A minibinder for 2,3-dihydro-2,3-dihydroxybenzoate dehydrogenase

The target was 2,3-dihydro-2,3-dihydroxybenzoate dehydrogenase from Betaproteobacteria.

Target sequence, possibly a single domain: MVGLDFTGQCVWVTGAAQGIGQEVARRFVEAGARVIALDLKFNSPAARGGVLRELPLDIRDANAVAALCRRLAEEDALPDVLVNAAGVLRLGAFDALSIDDWQQCLAVNVSGPFYLLRALMPHFKARRAGAIVNVASNAATCRA

Starting binder sequence: PLAIVTITLDDDDDDDDARIRPEGSGPESEKRAARAAELVAEAMNPRIARKVLREMRRILRELDS

Computed backbone of the complex, before any changes:
């Protein structure tokens, strides 16, 4: 049931080029939000304009995250809501997972959200307001 | 100043669904987080959404007391 209204709010969604993140971004637009969609690549990236802006960002790169946050602060586009929907899932036997695959999972699933929070925390503290929604998966945890 | 909600994707596990950890946030931040979590849950799938909505409605009632 759609009854949620985010008019006047800015929402950032990571992992927004596909999957859950893309659907989340679409629904926030339908709910009236200005949405910053963040992912490594978009087919037709938009830098600014409209209510949906698709901006490339590698959240594994702490300097890139900080730089984007500074740019968007100048545009009054820092978030009221941050949705961390970026994630990589490597299915398969744990012994088949390469070290590089493991490092990629940690960089995207752990480091990236931390870099974003670290860069945005002064903004959330100054406003005494903010919301973070994390989308997590138990698929990376072995059934014990 | 921050409310955090985590929505866990799970096949058959009914463990903890969502948590809000306010750090100096007021009731408005927690309401914003709950409403945002509801929207995200609806985007995921109906079974997960129902679990998340049940918990968020409980939290919102406690905040509106």
């Amino acid at each position: 049931m759609v009854g949620l209204d985010f008019t006047g709010q800015c929402v950032w969604v990571t992992g927004a080029a596909q999957g859950i993140g893309q659907e989340v971004a679409r629904r926030f637009v339908e709910a009236g939000a200005r949405v910053i969609a963040l992912d490594l690549k978009f087919n037709s990236p938009a830098a600014r304009g409209g209510v949906l802006r698709e901006l490339p960002l590698d959240i594994r790169d702490a300097n890139a995250v900080a730089a984007l946050c500074r740019r968007l602060a100048e545009e009054d586009a820092l978030p009221d809501v941050l949705v961390n929907a970026a994630g990589v899932l490597r299915l398969g036997a744990f012994d088949a997972l390469s070290i590089d695959d493991w490092q990629q999972c940690l960089a995207v699933n752990v480091s990236g959200p931390f870099y974003l929070l670290r860069a945005l925390m002064p903004h959330f503290k100054a406003r005494r307001a903010g919301a973070i929604v994390n989308v997590a998966s138990n698929a990376a945890t072995c059934r014990a | 100043p921050l409310a955090i909600v985590t929505i866990t994707l799970d096949d058959d596990d009914d463990d903890d669904d969502a948590r809000i950890r306010p750090e100096g946030s007021g009731p408005e931040s927690e309401k914003r987080a709950a409403r945002a979590a509801e929207l995200v849950a609806e985007a995921m799938n109906p079974r997960i959404a129902r679990k998340v909505l049940r918990e968020m409605r409980r939290i919102l009632r406690e905040l509106d007391s």

All structures and binding effects were predicted by computer, and none was measured.

Trial 1. Compared with the parent sequence (the best design so far, here the starting binder), the binder carrying Leu9Ile + Leu39Val showed essentially no change in predicted affinity. The changes put β-branched side chains into the binder's first strand and first helix. Neither design could be placed reliably on the target, so there were no contacts to interpret, and the parent sequence stayed.

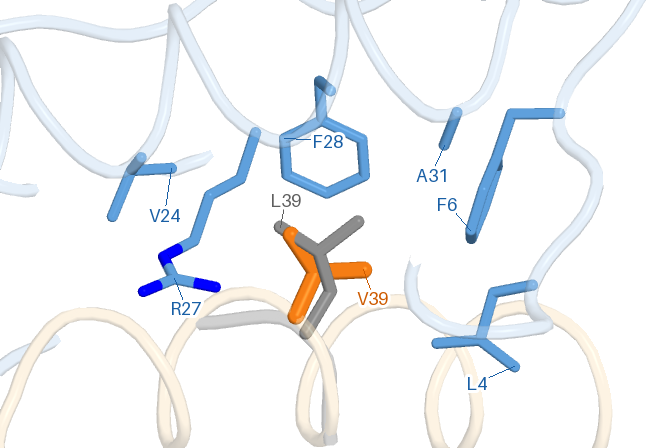
Leu39Val near target Leu4, Phe6, Arg27 and Phe28, with the old side chain in gray, the new one in orange and target residues in blue. Here and below, any dashes link polar atoms that lie close in one sampled model; the text counts only contacts that most of the models share.

Trial 2. For the Asp11Val + Met44Leu variant, binding was expected to be on par with that of the parent sequence. The first change removed a charge from the first strand, and the second exchanged hydrophobic residues in a loop. The binding mode remained uncertain, and neither was kept.

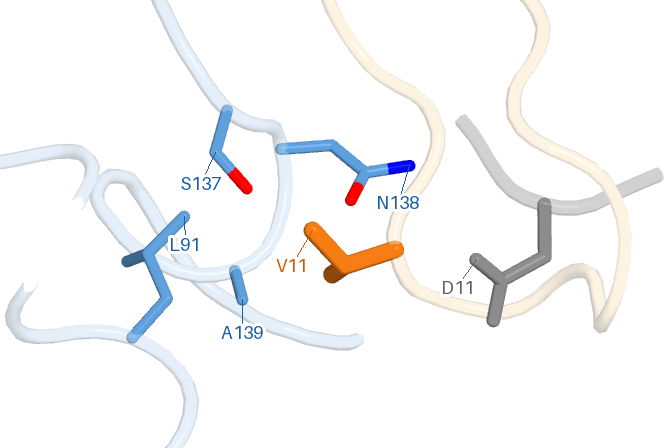
Asp11Val near target Ser137, Asn138 and Ala139, with the old binder laid onto the new pose.

Trial 3. The predicted binding outlook for Glu42Gln was neutral. It replaced an acid in the first helix with an amide of similar size. The binder still had no well-defined position on the target, and the change was set aside.

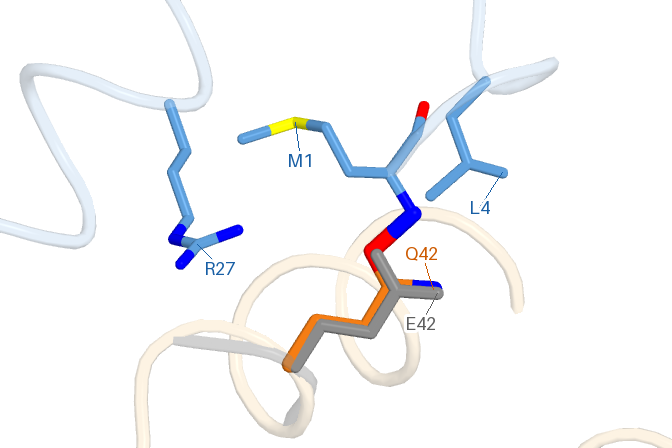
Glu42Gln with target Met1, Leu4 and Arg27.

Trial 4. In a word, the prediction for Ala3Val + Leu39Tyr + Val40Met was worse. All three changes enlarged side chains, one in the first strand and two in the first helix. Without a dependable model of either complex, contacts could not explain the loss. The changes were dropped.

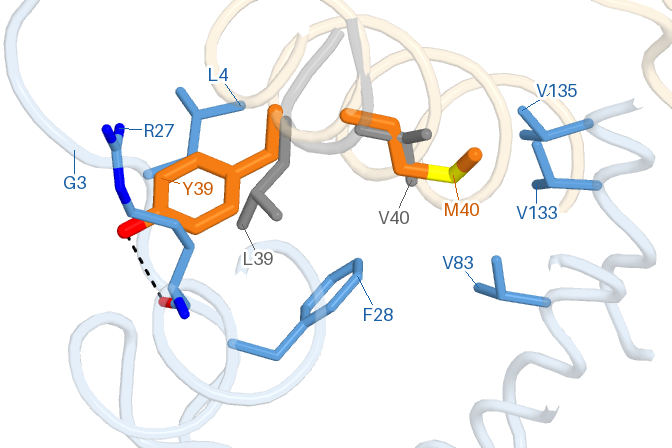
Leu39Tyr and Val40Met near target Arg27, Phe28, Val83, Val133 and Val135.

Trial 5. Relative to the parent sequence, the binder carrying Ile4Leu + Pro22Val showed a large gain in predicted affinity. A credible complex now emerged, with the binder's first strand hydrogen-bonded along the target strand around Ile132 and Asn134, and its first helix covering target Phe6 and Phe28. Binder Leu4 rested against target Ile132, while Val22, in the binder's second strand, made no lasting contact with the target.

Proline lacks a backbone NH and fits poorly in most strand positions, so valine may have steadied the binder's own sheet. Leucine may also have fitted the interface better, and the two effects could not be separated. This variant became the parent sequence.

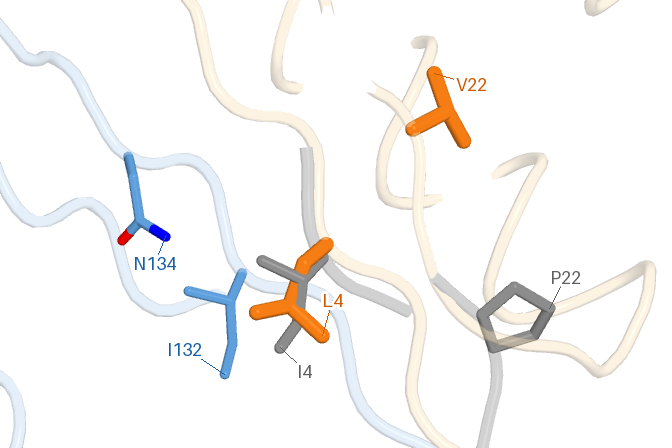
Ile4Leu and Pro22Val, with target Ile132 and Asn134.

Trial 6. For the Pro1Met + Leu2Tyr variant, binding was expected to be far weaker than that of the parent sequence. In the binder's N-terminal loop, Met1 kept proline's contact with target Arg128 and added a backbone hydrogen bond to Ala129. Leu2 had filled a hydrophobic patch formed by target Met121, Phe124, Gly130 and Ile132, and Tyr2 no longer reached Phe124.

Elsewhere, binder Glu38 met target Leu4, but binder Thr6 left target Asn134 and binder Glu42 lost its backbone hydrogen bond to target Arg27. The larger, more polar tyrosine may have suited the patch poorly, though Met1 could share the blame. Both were dropped.

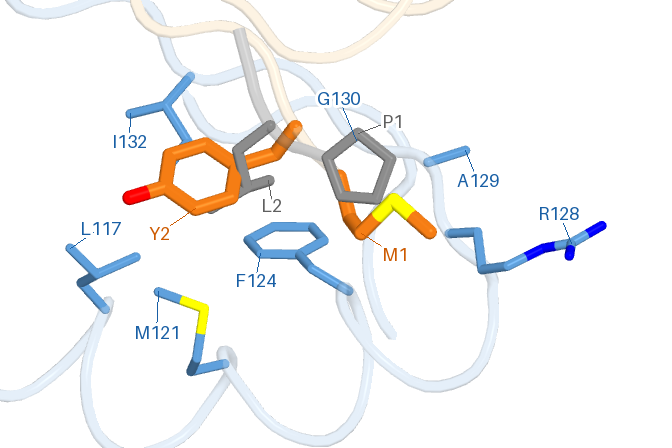
Leu2Tyr and Pro1Met near target Met121, Phe124, Arg128, Ala129, Gly130 and Ile132.

Trial 7. For Pro1Trp, the predicted binding outlook was negative. Proline had contacted only target Arg128, whereas tryptophan also spread over Met121, Phe124 and Lys125, and its backbone hydrogen-bonded to Gly130. Binder Glu38 and Leu39 also reached target Leu4. The contacts did not explain the loss, a reminder that a broader interface need not be a better one. Pro1 stayed.

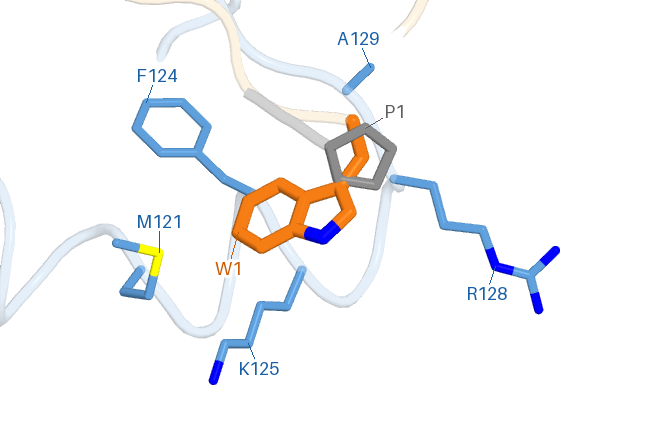
Pro1Trp with target Met121, Phe124, Lys125, Arg128 and Ala129.

Trial 8. Summed up briefly, Leu2Arg + Ala36Phe was predicted to be much worse. The binder lost its defined position on the target. Binder Leu2 had occupied the patch around target Met121 and Phe124, and Ala36, in the first helix, had sat close against target Phe6, Phe28 and Val81. A charge in the hydrophobic patch or a bulky ring in alanine's small space could each have disrupted the fit. Neither was kept.

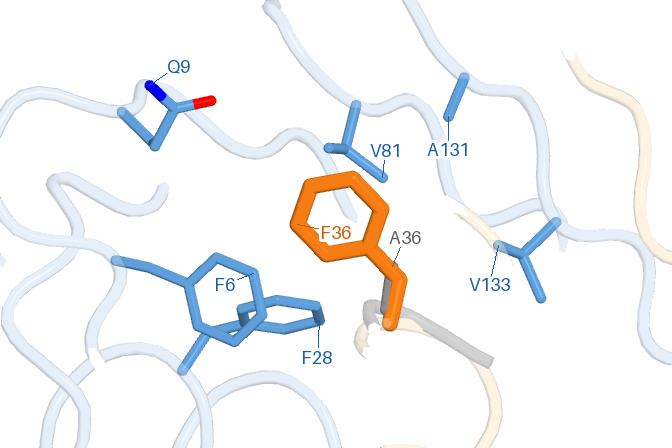
Ala36Phe among target Phe6, Phe28, Val81, Ala131 and Val133.

Trial 9. Against the parent sequence, the binder carrying Leu4Arg + Ile7Val + Arg35Gln showed a large loss of predicted affinity. In the first strand, Arg4 still lay against target Ile132, and Val7 kept the backbone hydrogen bonds to target Asn134 and Ala136. In the helix, Arg35 had only grazed target Leu4 and Phe6, while Gln35 settled against Leu4, as did binder Glu38.

Binder Arg32 moved from target Asp80 and Arg127 toward Phe6, and binder Glu42 lost its salt bridge to target Arg27. Placing a charge against Ile132 was a plausible cost, but no change was tested alone. All three were dropped.

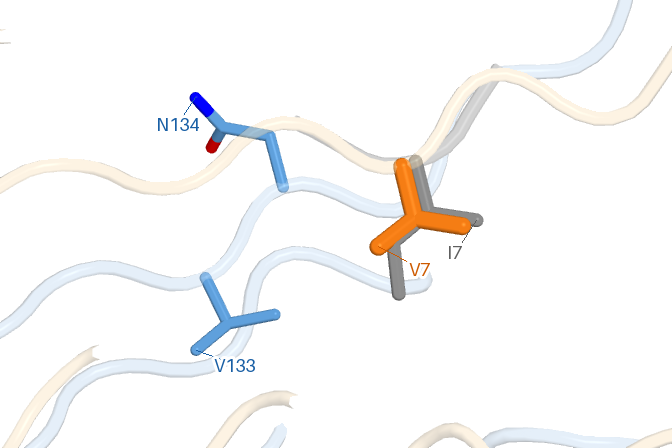
Ile7Val beside target Val133 and Asn134.

Trial 10. For the Pro1Ala + Arg35Leu variant, binding was expected to be much weaker than that of the parent sequence. Ala1 only brushed target Arg128, Ala129 and Gly130, giving up proline's firmer contact with Arg128. Leu35 stayed as marginal to target Leu4 and Phe6 as arginine had been. Binder Glu38 gained contact with target Leu4, and binder Met44 came away from target Val135. These modest differences did not readily account for so large a loss, and the parent sequence was retained.

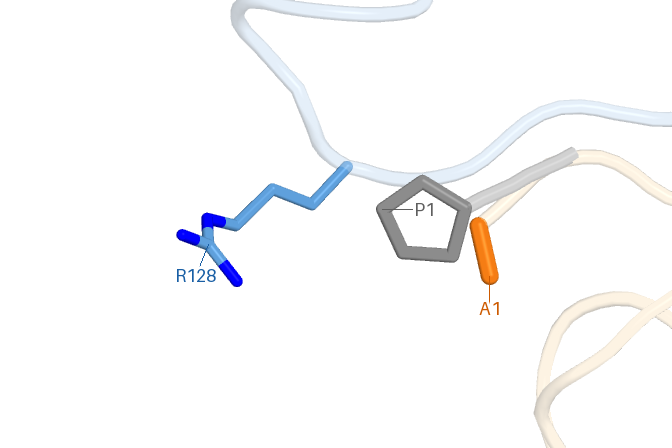
Pro1Ala with target Arg128.

Trial 11. The predicted binding outlook for Leu39Val was positive. Valine kept this helix position's contacts with target Phe6, Arg27 and Phe28 and added one with target Leu4. The shorter hydrophobic side chain may have let the helix seat more snugly. The same change had shown no benefit alongside Leu9Ile in trial 1, when the binder still lacked a defined binding mode. This time it entered the parent sequence.

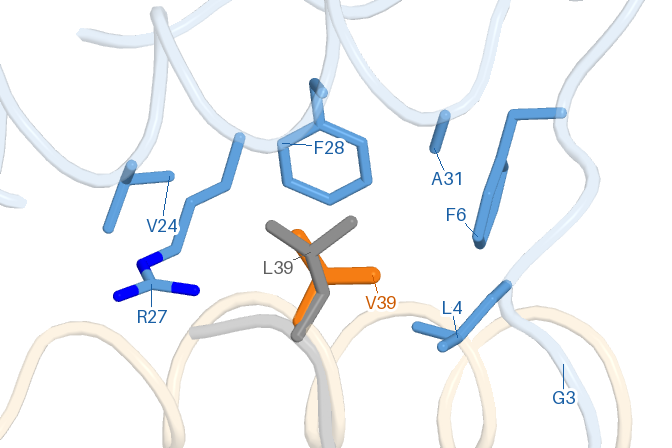
Leu39Val among target Leu4, Phe6, Val24, Arg27 and Phe28.

Trial 12. The one-word verdict predicted for Arg32Ala + Ala37Gly was worse. Binder Arg32 had hydrogen-bonded to target Gln9 and lain along Asp80, Val81 and Ala131, despite the nearby positive charge of target Arg127. Alanine left only a faint contact with Ala131, and Gly37 nearly lost the contact that Ala37 had made with target Val133.

Binder Ser29 also lost its hydrogen bond to the backbone of target Gly130, and binder Ala36 left target Phe28. Both changes probably left gaps, and glycine may have loosened the helix as well. Neither was kept.

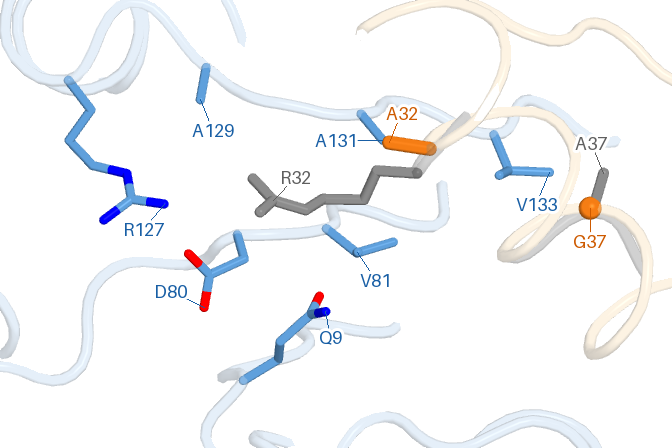
Arg32Ala and Ala37Gly near target Gln9, Asp80, Val81, Arg127, Ala131 and Val133.

Trial 13. In comparison to the parent sequence, the binder carrying Val5Ala + Arg32His showed a loss of predicted affinity. Ala5 kept the backbone hydrogen bonds to target Ile132 and Asn134, although alanine generally favors strands less than valine does. His32 still engaged target Gln9, Asp80 and Ala131 and avoided the charge near Arg127, but it no longer reached Val81.

The hydrogen bond from binder Ser29 disappeared again, as did the contacts of binder Thr6 with target Asn134 and binder Ala33 with target Ala131. Together with trial 12, this suggested that arginine's length was useful, though both trials included a second change. The pair was dropped.

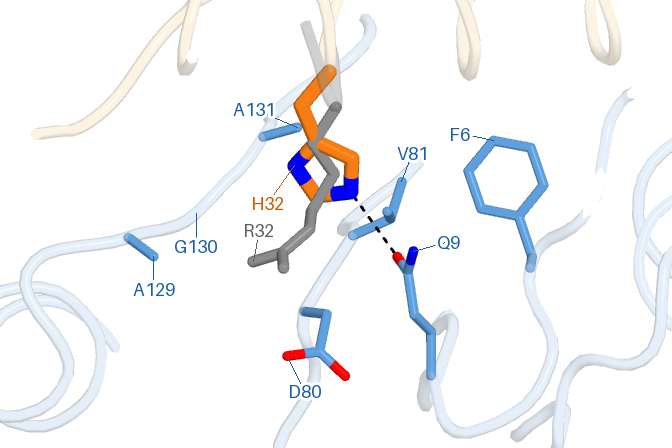
Arg32His near target Gln9, Asp80, Val81, Gly130 and Ala131.

Trial 14. For the Asp10Asn variant, binding was expected to be about level with that of the parent sequence. Both side chains only skimmed target Asn138 from the binder's first strand, so the charge appeared to matter little. Asp10 stayed.

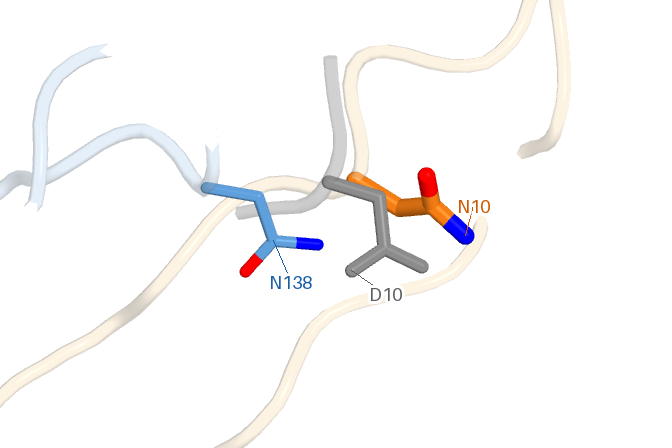
Asp10Asn beside target Asn138.

Trial 15. For Asp11Val + Pro27Ile + Glu42Gln, the predicted binding outlook was positive. Binder Asp11 had been in marginal contact with target Asn138 and Ala139, whereas Val11 formed backbone hydrogen bonds with target Ala136 and Asn138. Position 27, in the first helix, had no persistent target contact as either residue. Gln42 gave up the salt bridge to target Arg27 but kept the side-chain contact and backbone hydrogen bond.

The pose also shifted. Binder Leu2 moved from target Gly130 and Ile132 toward Lys125 and Arg128, binder Leu4 reached target Phe124, and binder Pro1 left target Arg128. Valine may have extended the strand pairing, and removing proline may have helped the helix, but no single change could be credited. All three entered the parent sequence.

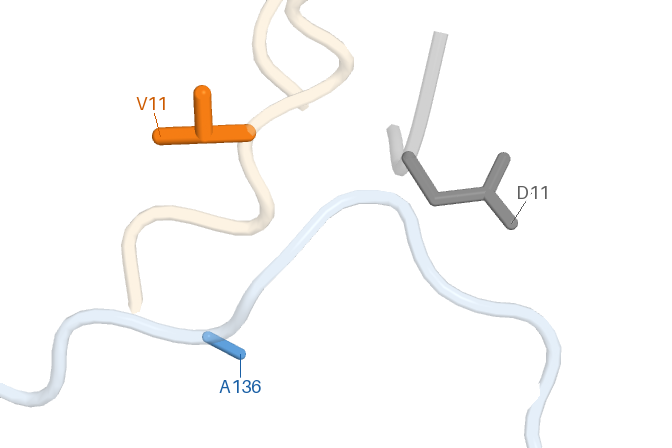
Asp11Val with target Ala136, with the old binder laid onto the new pose.

Trial 16. In a word, the predicted effect of Arg57Gln was neutral. Neither side chain made sustained contact with the target from the binder's second helix, which fitted the lack of effect. The change was not kept.

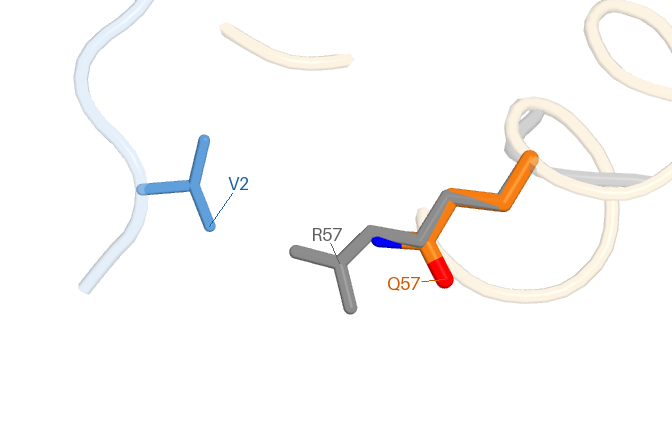
Arg57Gln with target Val2.

The best design came from trial 15 and carried Ile4Leu + Asp11Val + Pro22Val + Pro27Ile + Leu39Val + Glu42Gln. It was predicted to bind far better than the starting binder, with a confidently modelled interface.

Final binder sequence: PLALVTITLDVDDDDDDARIRVEGSGIESEKRAARAAEVVAQAMNPRIARKVLREMRRILRELDS

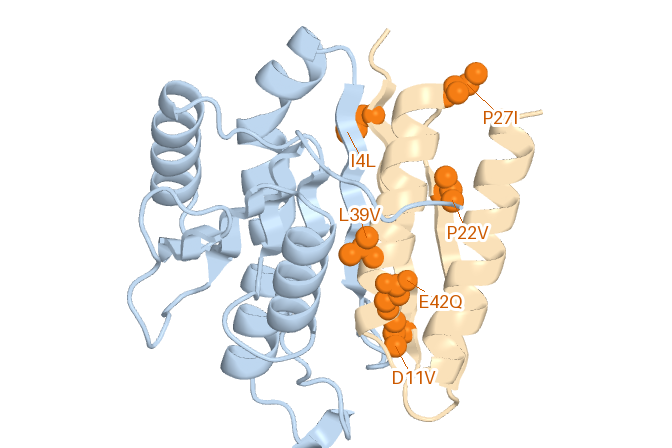
The final complex, with the target in pale blue, the binder in pale orange and side chains that differ from the start as orange spheres.

The predictions favored a binder that paired a strand with the target's own. Binder Ala3, Val5, Ile7, Leu9 and Val11 made backbone hydrogen bonds along target Gly130 to Asn138, and the polar side chains of binder Thr8 and Asp12 hydrogen-bonded to target Asn134 and Asn138, respectively. Leucines at binder positions 2 and 4 covered the target surface around Met121, Phe124 and Ile132.

On the binder's helix, the predictions favored small or compact nonpolar residues. Ala36, Val39 and Val40 met the target patch of Phe6, Val24, Phe28, Val81 and Val83, with Ala37 against target Val133 and, just beyond the helix, Met44 against target Ile20 and Val135. Polar residues suited the rim, where binder Arg32 met target Gln9 and Asp80, binder Ser29 met target Gly130, and binder Gln42 met target Arg27 without needing a salt bridge.

The predictions disfavored variants with arginine at binder position 2 or 4, aromatic rings at 1, 2, 36 or 39, or shorter side chains at 32 or 37, and both gains that involved several changes removed a proline from a strand or helix. Only the benefit of Leu39Val and the cost of Pro1Trp were isolated, so the other preferences remained inferences from combined changes.